# Designing a minibinder for a stage 0 sporulation protein A homolog

The target is a stage 0 sporulation protein A homolog from the Terrabacteria group.

Target sequence: MTACILVADDEQNITDVCRRYLEREGYVVWVAHDGEEALRLWKEQSPDLLVLDLMMPGLDGWEVCEKVREAGETPVILLTARGEEPDRLLGLSMGADDYMTKPFSPRELVLRVKNILRRVSPAQSPHKAMVPREAQEALHFDGLSIFPSQRRVKAAGSEVDLTAKEFDLLFLLACHCGQVFSRSQLLKRIWHTDYNGDTTTVTVLVRRLREKLELDPSQPRWIKTVWGIGYKLDGKESS

Starting binder: SSSSGSGAETEEARREREEAMADLRRILPEFRERIREIRRQLRNLPAGDTARRARLQRRLRYNKIGVKIAKELMADL

Folding the sequences together gives this model.
């Protein structure tokens, strides 16, 4: 089954370059040049991943991202302009999985697409294939259950829908329960190895994860801040 | 990854916190300035330009959320 990528950007030179490089890798690529077209193609073609420019004319990328996230957890890579850090913060907070600052390398885009699609397809994930057998089994903490092979999570008895990055963060912390990870360590482990973004991305991801898992995100039960150092999962493992 | 409590790792984590805090302190006023500018544009918008008014109102809402998020992130550092 060939993965389908939707690239939404009002600049034709960007969509042309993205299409050329992604098609060379065997992906089916749809392009949109405004937000209404992006949302229409999203609904019609059900792409496996969306590359989204936030500053499109018409229905803007913010509303596209919001509507896509309302419908599910399809991976989203944001394209942002340099110096638009508020837009990046907002986009990540709304559920985007990654971002790239324009101008960007088309080869870098391909790499990020591959890495994200590998993570959401467990049978093809090199990361999951290299994980010890014990880590592939369900992990149980008091009130929290993680099912790595299915990428499913239950908190307080209820199923919780996580994005790819949210799940990866939770799983990493859970596999190392009690271990404190600095924001830089989490950035390197969860994002691409050549990612040069700031650690605020990690802080945003932790906030999103808490909002989905914790009864009171301001007094978290599991995802703990170790002030001035980083984050850990705190809980009694009951596997 | 390592969880050792060496002085070098703790100092690096402190620097990372300070860098994250500085970034958020820079971003927060940017959200506030955007809110002020959007409010000005809404005041000056001709009556009947419903599409532009709706777009500006959405962007105002998003930037207000941005202020809230930035403040919450700063509190968690």
């Amino acid at each position: 089954m060939t993965a389908c990528i939707l690239v939404a950007d009002d600049e034709q030179n960007i969509t042309d370059v993205c299409r050329r490089y992604l098609e060379r890798e065997g992906y089916v690529v749809w392009v949109a040049h405004d937000g209404e077209e992006a949302l229409r193609l999203w609904k019609e073609q059900s792409p496996d991943l969306l590359v989204l420019d936030l500053m499109m004319p018409g229905l803007d990328g913010w509303e596209v991202c919001e509507k896509v996230r309302e419908a599910g957890e399809t991976p989203v890579i944001l394209l942002t302009a340099r110096g638009e850090e508020p837009d990046r913060l907002l986009g990540l907070s709304m559920g985007a999985d990654d971002y790239m600052t324009k101008p960007f390398s088309p080869r870098e885009l391909v790499l990020r697409v591959k890495n994200i699609l590998r993570r959401v397809s467990p049978a093809q994930s090199p990361h999951k294939a290299m994980v010890p057998r014990e880590a592939q089994e369900a992990l149980h903490f008091d009130g929290l259950s993680i099912f790595p092979s299915q990428r499913r999570v239950k908190a307080a008895g209820s199923e919780v829908d996580l994005t790819a990055k949210e799940f990866d963060l939770l799983f990493l912390l859970a596999c190392h329960c009690g271990q404190v990870f600095s924001r830089s360590q989490l950035l390197k482990r969860i994002w691409h190895t050549d990612y040069n973004g700031d650690t605020t991305t990690v802080t945003v991801l932790v906030r999103r994860l808490r909002e989905k898992l914790e009864l009171d995100p301001s007094q978290p039960r599991w995802i703990k801040t170790v002030w001035g150092i980083g984050y850990k999962l705190d809980g009694k493992e009951s596997s | 990854s390592s969880s050792s409590g060496s002085g070098a790792e703790t100092e690096e984590a402190r620097r990372e916190r300070e860098e994250a805090m500085a970034d958020l302190r820079r971003i927060l006023p940017e959200f506030r300035e955007r809110i002020r500018e959007i409010r000005r544009q809404l005041r000056n918008l001709p009556a009947g330009d419903t599409a532009r008014r709706a777009r500006l109102q959405r962007r105002l809402r998003y930037n207000k959320i941005g202020v809230k998020i930035a403040k919450e992130l700063m509190a968690d550092l």

All structures and binding effects here are computed estimates that await experimental testing.

## Round 1: L24R and E30Q

Q: In the binder's first helix, L24 rests against target T200 and E30 against target P86. What follows from L to R at position 24 with E to Q at position 30?

A: Predicted affinity increases, and this design becomes the template, the best so far and the basis for further mutations. R24 hydrogen bonds to target T200 and T203, while Q30 keeps the P86 contact. Pairing with threonine hydroxyls may help, but neither mutation is tested alone.

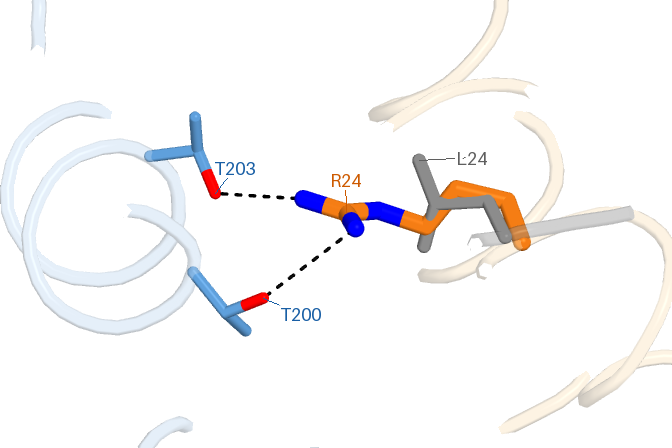
L24R near target T200 and T203, with the old side chain gray, the new one orange and target residues blue. In every panel, a dashed line is a polar contact in that particular model; only those that persist from model to model count as bonds in the text.

## Round 2: P29A

Q: Binder P29, in the first helix, has no lasting target contact. Does P to A at position 29 matter?

A: The modelled interaction gets stronger, and A29 joins the template. It makes no lasting contact either. Proline disrupts helical hydrogen bonding, so alanine probably steadies the helix that presents the contacting residues.

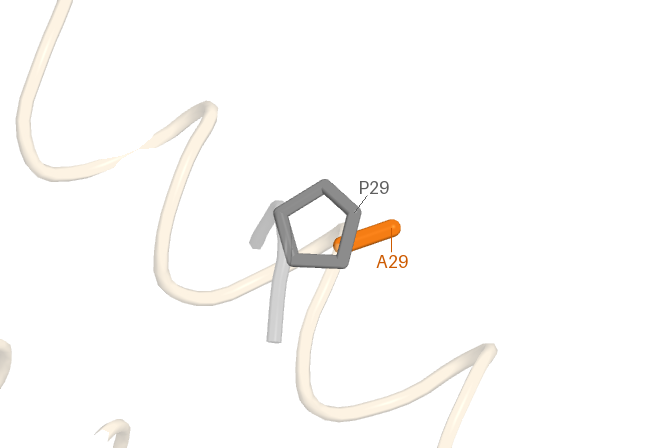
P29A, with no target residue close enough to draw.

## Round 3: I69Q

Q: In the second helix, binder I69 lies against target L89 and R207. How does I to Q at position 69 fare?

A: Predicted affinity decreases sharply. Q69 touches target S93 and hydrogen bonds to R207, but leaves L89. A polar amide seems a poor replacement for that hydrophobic contact.

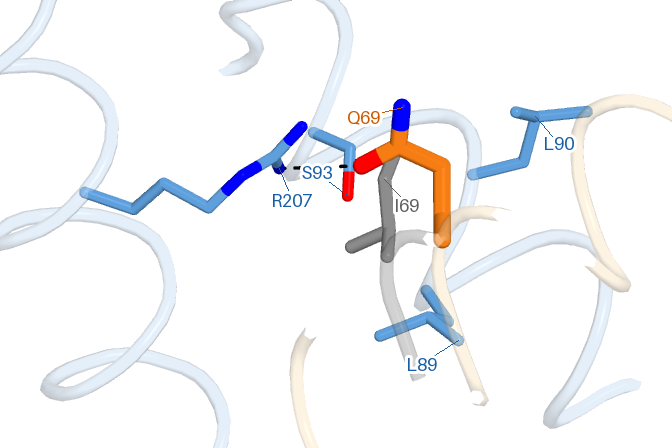
I69Q among target L89, L90, S93 and R207.

## Round 4: D23E

Q: Binder D23, in the first helix, sits near the similarly charged target D198. What does D to E at position 23 do?

A: The ranking is essentially unchanged, and the template keeps D23. E23 avoids D198 but grazes target E85 and R88, perhaps exchanging one marginal environment for another.

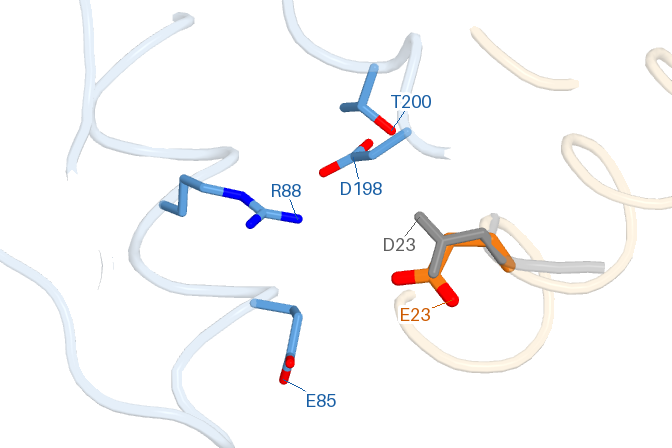
D23E near target E85, R88, D198 and T200.

## Round 5: L73V

Q: Binder L73, in the second helix, nestles against target T203, V204 and R207. What happens with L to V at position 73?

A: The modelled interaction gets weaker. V73 reaches only T203, suggesting that the shorter side chain underfills this site.

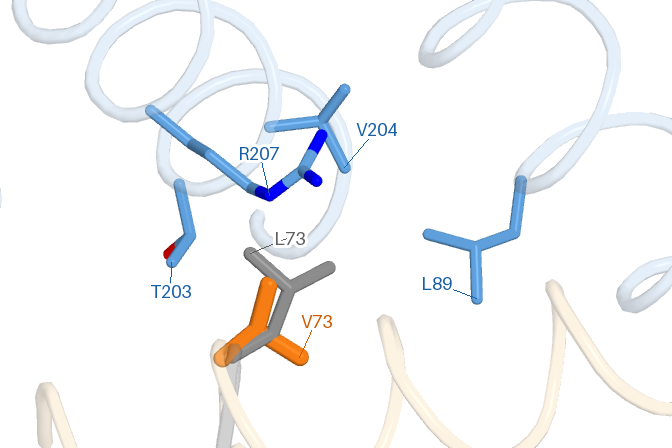
L73V beside target L89, T203, V204 and R207.

## Round 6: E72D

Q: Binder E72, in the second helix, forms a salt bridge with target R207. What is the effect of E to D at position 72?

A: Predicted affinity holds about steady, and E72 stays. D72 keeps the salt bridge, so either acid's length appears adequate.

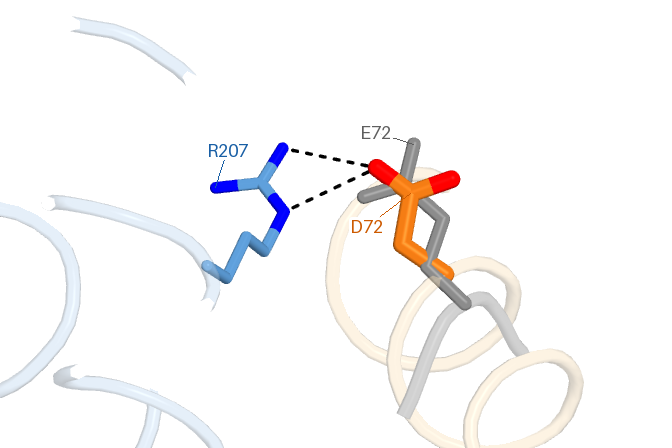
E72D beside target R207.

## Round 7: D76W

Q: Near the second helix's end, binder D76 forms a salt bridge with target R210, side-chain hydrogen bonds with T225 and Y231, and a backbone hydrogen bond to R183. How does D to W at position 76 compare?

A: The mutation is computed to be unfavorable. W76 leans on target R207 and R210, but the polar network disappears, as do neighboring binder L77's contacts. Bulk apparently cannot replace a well-placed carboxylate.

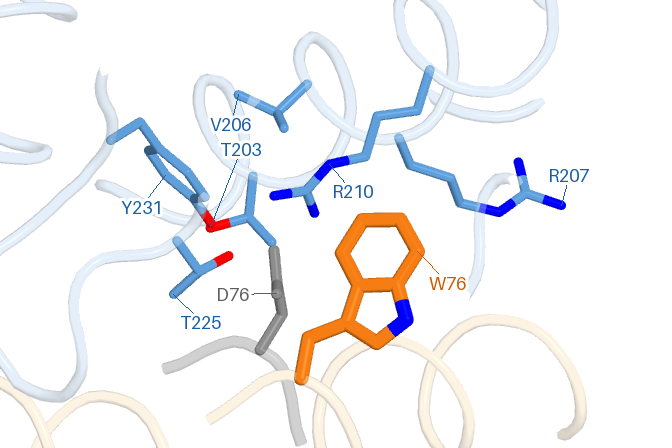
D76W among target R207, R210, T225 and Y231.

## Round 8: R34W and I69L

Q: Binder R34, in the first helix, touches target P86 and forms a salt bridge with D87, while binder I69 meets target L89 and R207. What comes of R to W at position 34 with I to L at position 69?

A: The design ranks far lower, and its placement on the target is too uncertain to read contacts. Losing the charge or reshaping position 69 could be responsible; the effects cannot be separated.

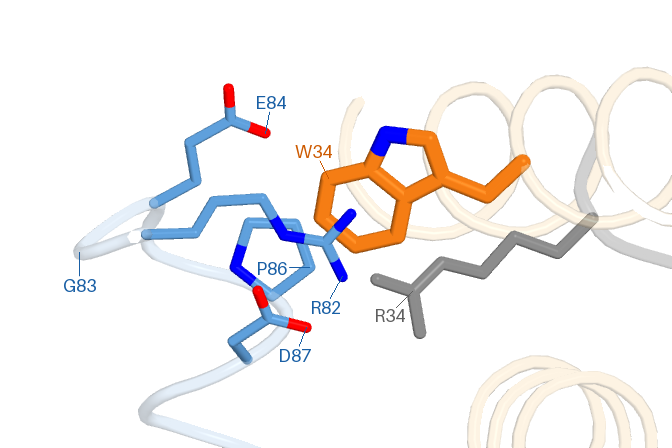
R34W near target E84, P86 and D87.

## Round 9: L77Q

Q: The binder's terminal L77 rests on target R183 and shares a backbone hydrogen bond with G228. What follows from L to Q at position 77?

A: Predicted affinity decreases. Q77 only brushes target R183, W227 and G228, and the backbone bond is gone. Leucine's fit may be what holds the terminus in place.

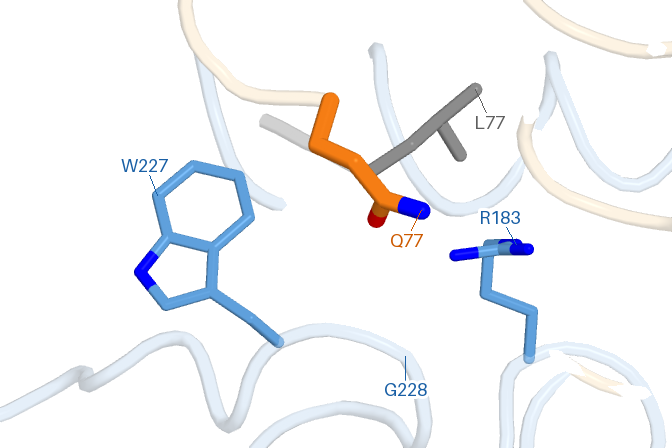
L77Q near target R183, W227 and G228.

## Round 10: L77I

Q: Starting again from binder L77 and its contacts with target R183 and G228, how does L to I at position 77 fare?

A: This variant ranks lower. Like glutamine, I77 merely skims the site and loses the backbone bond. Hydrophobicity alone seems insufficient without leucine's shape.

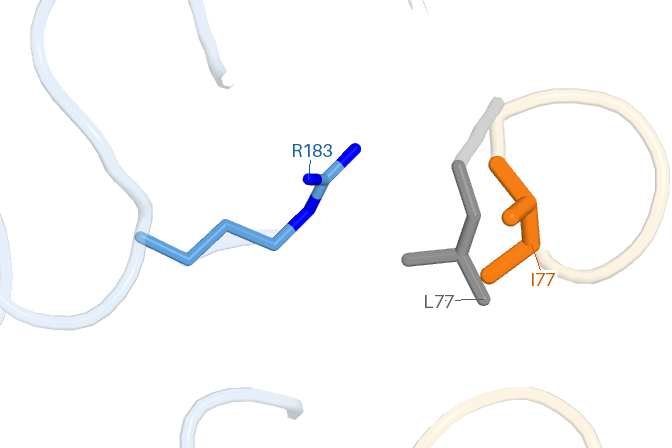
L77I beside target R183.

## Round 11: L73F

Q: Binder L73 contacts target T203, V204 and R207. What does L to F at position 73 do?

A: The modelled interaction gets much weaker. F73 keeps those neighbors and adds target L89, so the contacts do not explain the drop. The rigid ring may fit poorly where valine was too short.

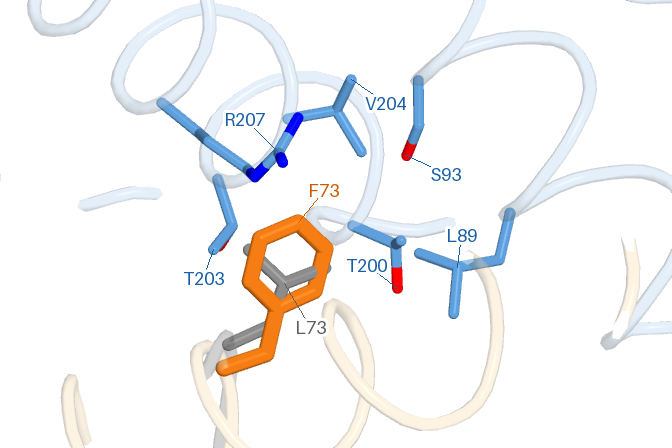
L73F among target L89, T203, V204 and R207.

## Round 12: R24Y

Q: In the current template, binder R24 touches and hydrogen bonds to target T203. What happens with R to Y at position 24?

A: The mutation is computed to be favorable, and Y24 enters the template. It lies against target T200 and hydrogen bonds to it, while binder L77 gains a backbone bond to target R183. Tyrosine may combine the original leucine's T200 contact with arginine's capacity for hydrogen bonding.

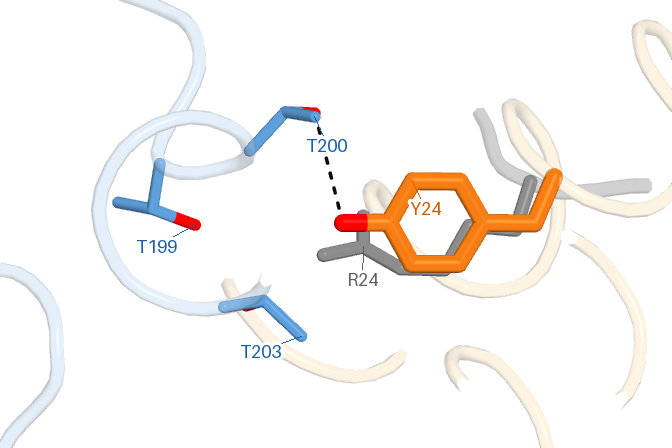
R24Y near target T199, T200 and T203.

## Round 13: Q30N and K68Y

Q: Binder Q30 touches target P86, and binder K68, in the second helix, lies near the likewise positive target R207. What results from Q to N at position 30 with K to Y at position 68?

A: Predicted affinity decreases. N30 retains P86, and Y68 makes only glancing contact with R207. The like-charge pairing is gone, so the contacts offer no clear explanation, and neither mutation can be singled out.

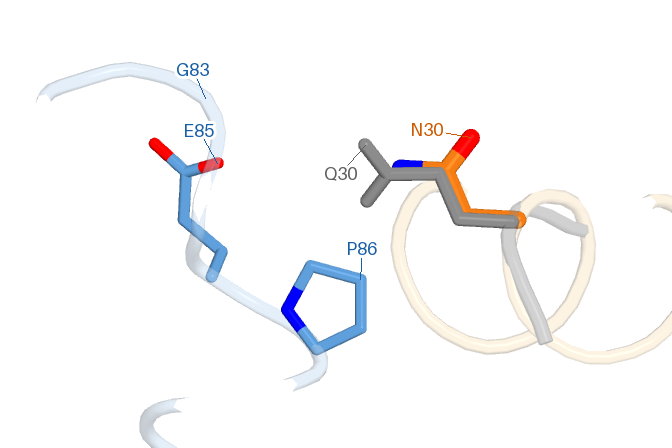
Q30N near target G83, E85 and P86.

## Round 14: R59D and A75G

Q: In the second helix, binder R59 forms a salt bridge with target D60, and binder A75 grazes target W227. What follows from R to D at position 59 with A to G at position 75?

A: The design ranks much lower. The binder shifts: D59 touches target M55 and pairs with R82, G75 has no lasting contact, and binder F31 slips off target L89. Charge reversal near D60, glycine loosening the helix, or both could be responsible.

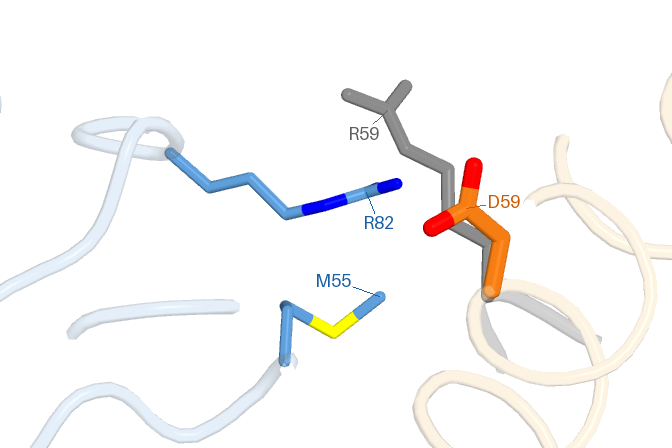
R59D near target M55 and R82, with the old binder overlaid on the new pose.

## Round 15: A13N and F31Y

Q: In the first helix, binder A13 touches target I229, and binder F31 covers target P86, L89 and L90. How does A to N at position 13 with F to Y at position 31 fare?

A: The modelled interaction gets weaker. N13 has only slight contact with I229 and its surroundings. Y31 keeps the ring's contacts and hydrogen bonds to P86's backbone. Added polarity at either hydrophobic site may be costly.

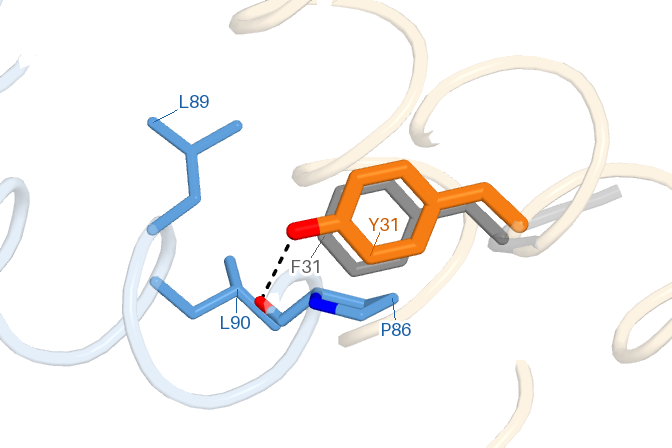
F31Y against target P86, L89 and L90.

## Round 16: I65Y and G66R

Q: Binder I65 and G66, in the second helix, both lightly brush target L90. What comes of I to Y at position 65 with G to R at position 66?

A: The pair is computed to be strongly unfavorable, and no reliable binding arrangement emerges. Either larger side chain might crowd the target's helix around L90.

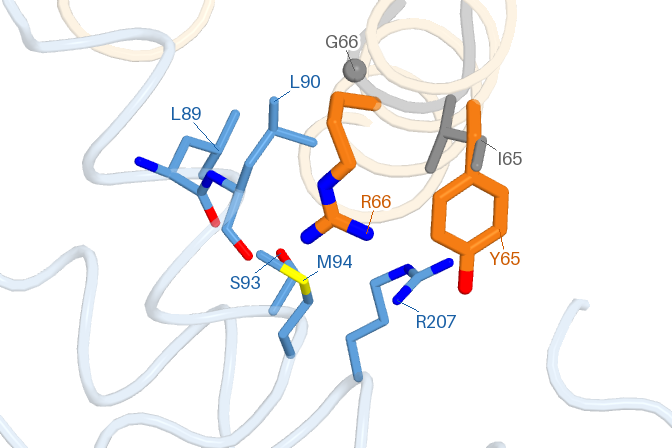
I65Y and G66R near target L89, L90, S93 and M94, with the variant overlaid on the earlier pose.

## Round 17: L73A

Q: Binder L73 now contacts target L89, T203, V204 and R207. What is the effect of L to A at position 73?

A: Predicted affinity decreases. A73 scarcely reaches T203, and binder Y24's added contacts with target L89 and T203 evidently do not compensate. Together with valine and phenylalanine, this suggests a site suited to leucine's size and shape.

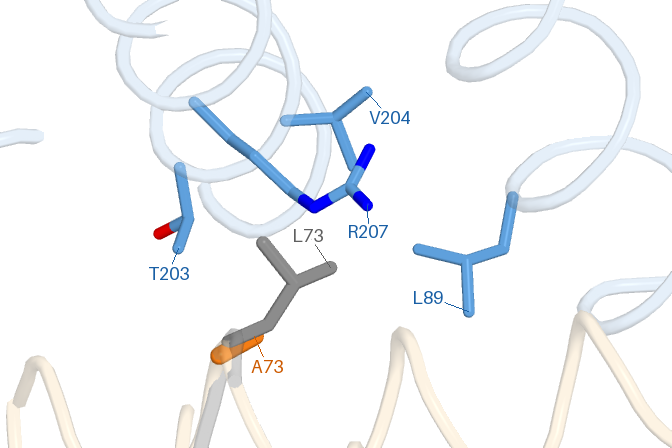
L73A beside target L89, T203, V204 and R207.

## What this target wants from a binder

The best design is the template from round 12, carrying L to Y at position 24, P to A at position 29 and E to Q at position 30. It ranks far higher than the start, with a confidently predicted interface.

Final binder: SSSSGSGAETEEARREREEAMADYRRILAQFRERIREIRRQLRNLPAGDTARRARLQRRLRYNKIGVKIAKELMADL

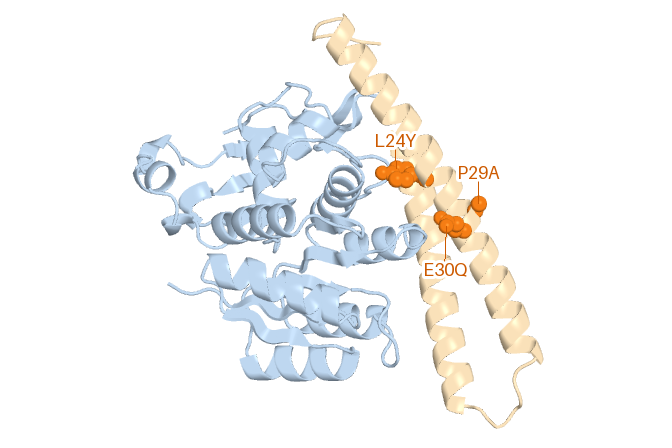
The final complex, with the target pale blue, the binder pale orange and side chains that differ from the start as orange spheres.

The predictions favor a closely fitted hydrophobic center: binder I69 and L73 against the surface formed by target L89, T203, V204 and R207. Binder F31 adjoins it over target P86, L89 and L90, though it is never changed alone. Tyrosine suits binder position 24, touching and hydrogen bonding to target T200, and alanine is preferred to proline at position 29.

Around this center, the models favor binder D76 in its network with target R210, T225 and Y231, and leucine at position 77 against target R183. Either acid at binder position 72 serves target R207. Binder R34, R58 and R59 complement target D87, E63 and D60, although their individual contributions are untested.

The predictions argue against shrinking or enlarging binder L73, placing glutamine at 69, replacing D76 with tryptophan, or enlarging positions 65 and 66 together. An added contact or hydrogen bond does not by itself ensure stronger predicted binding.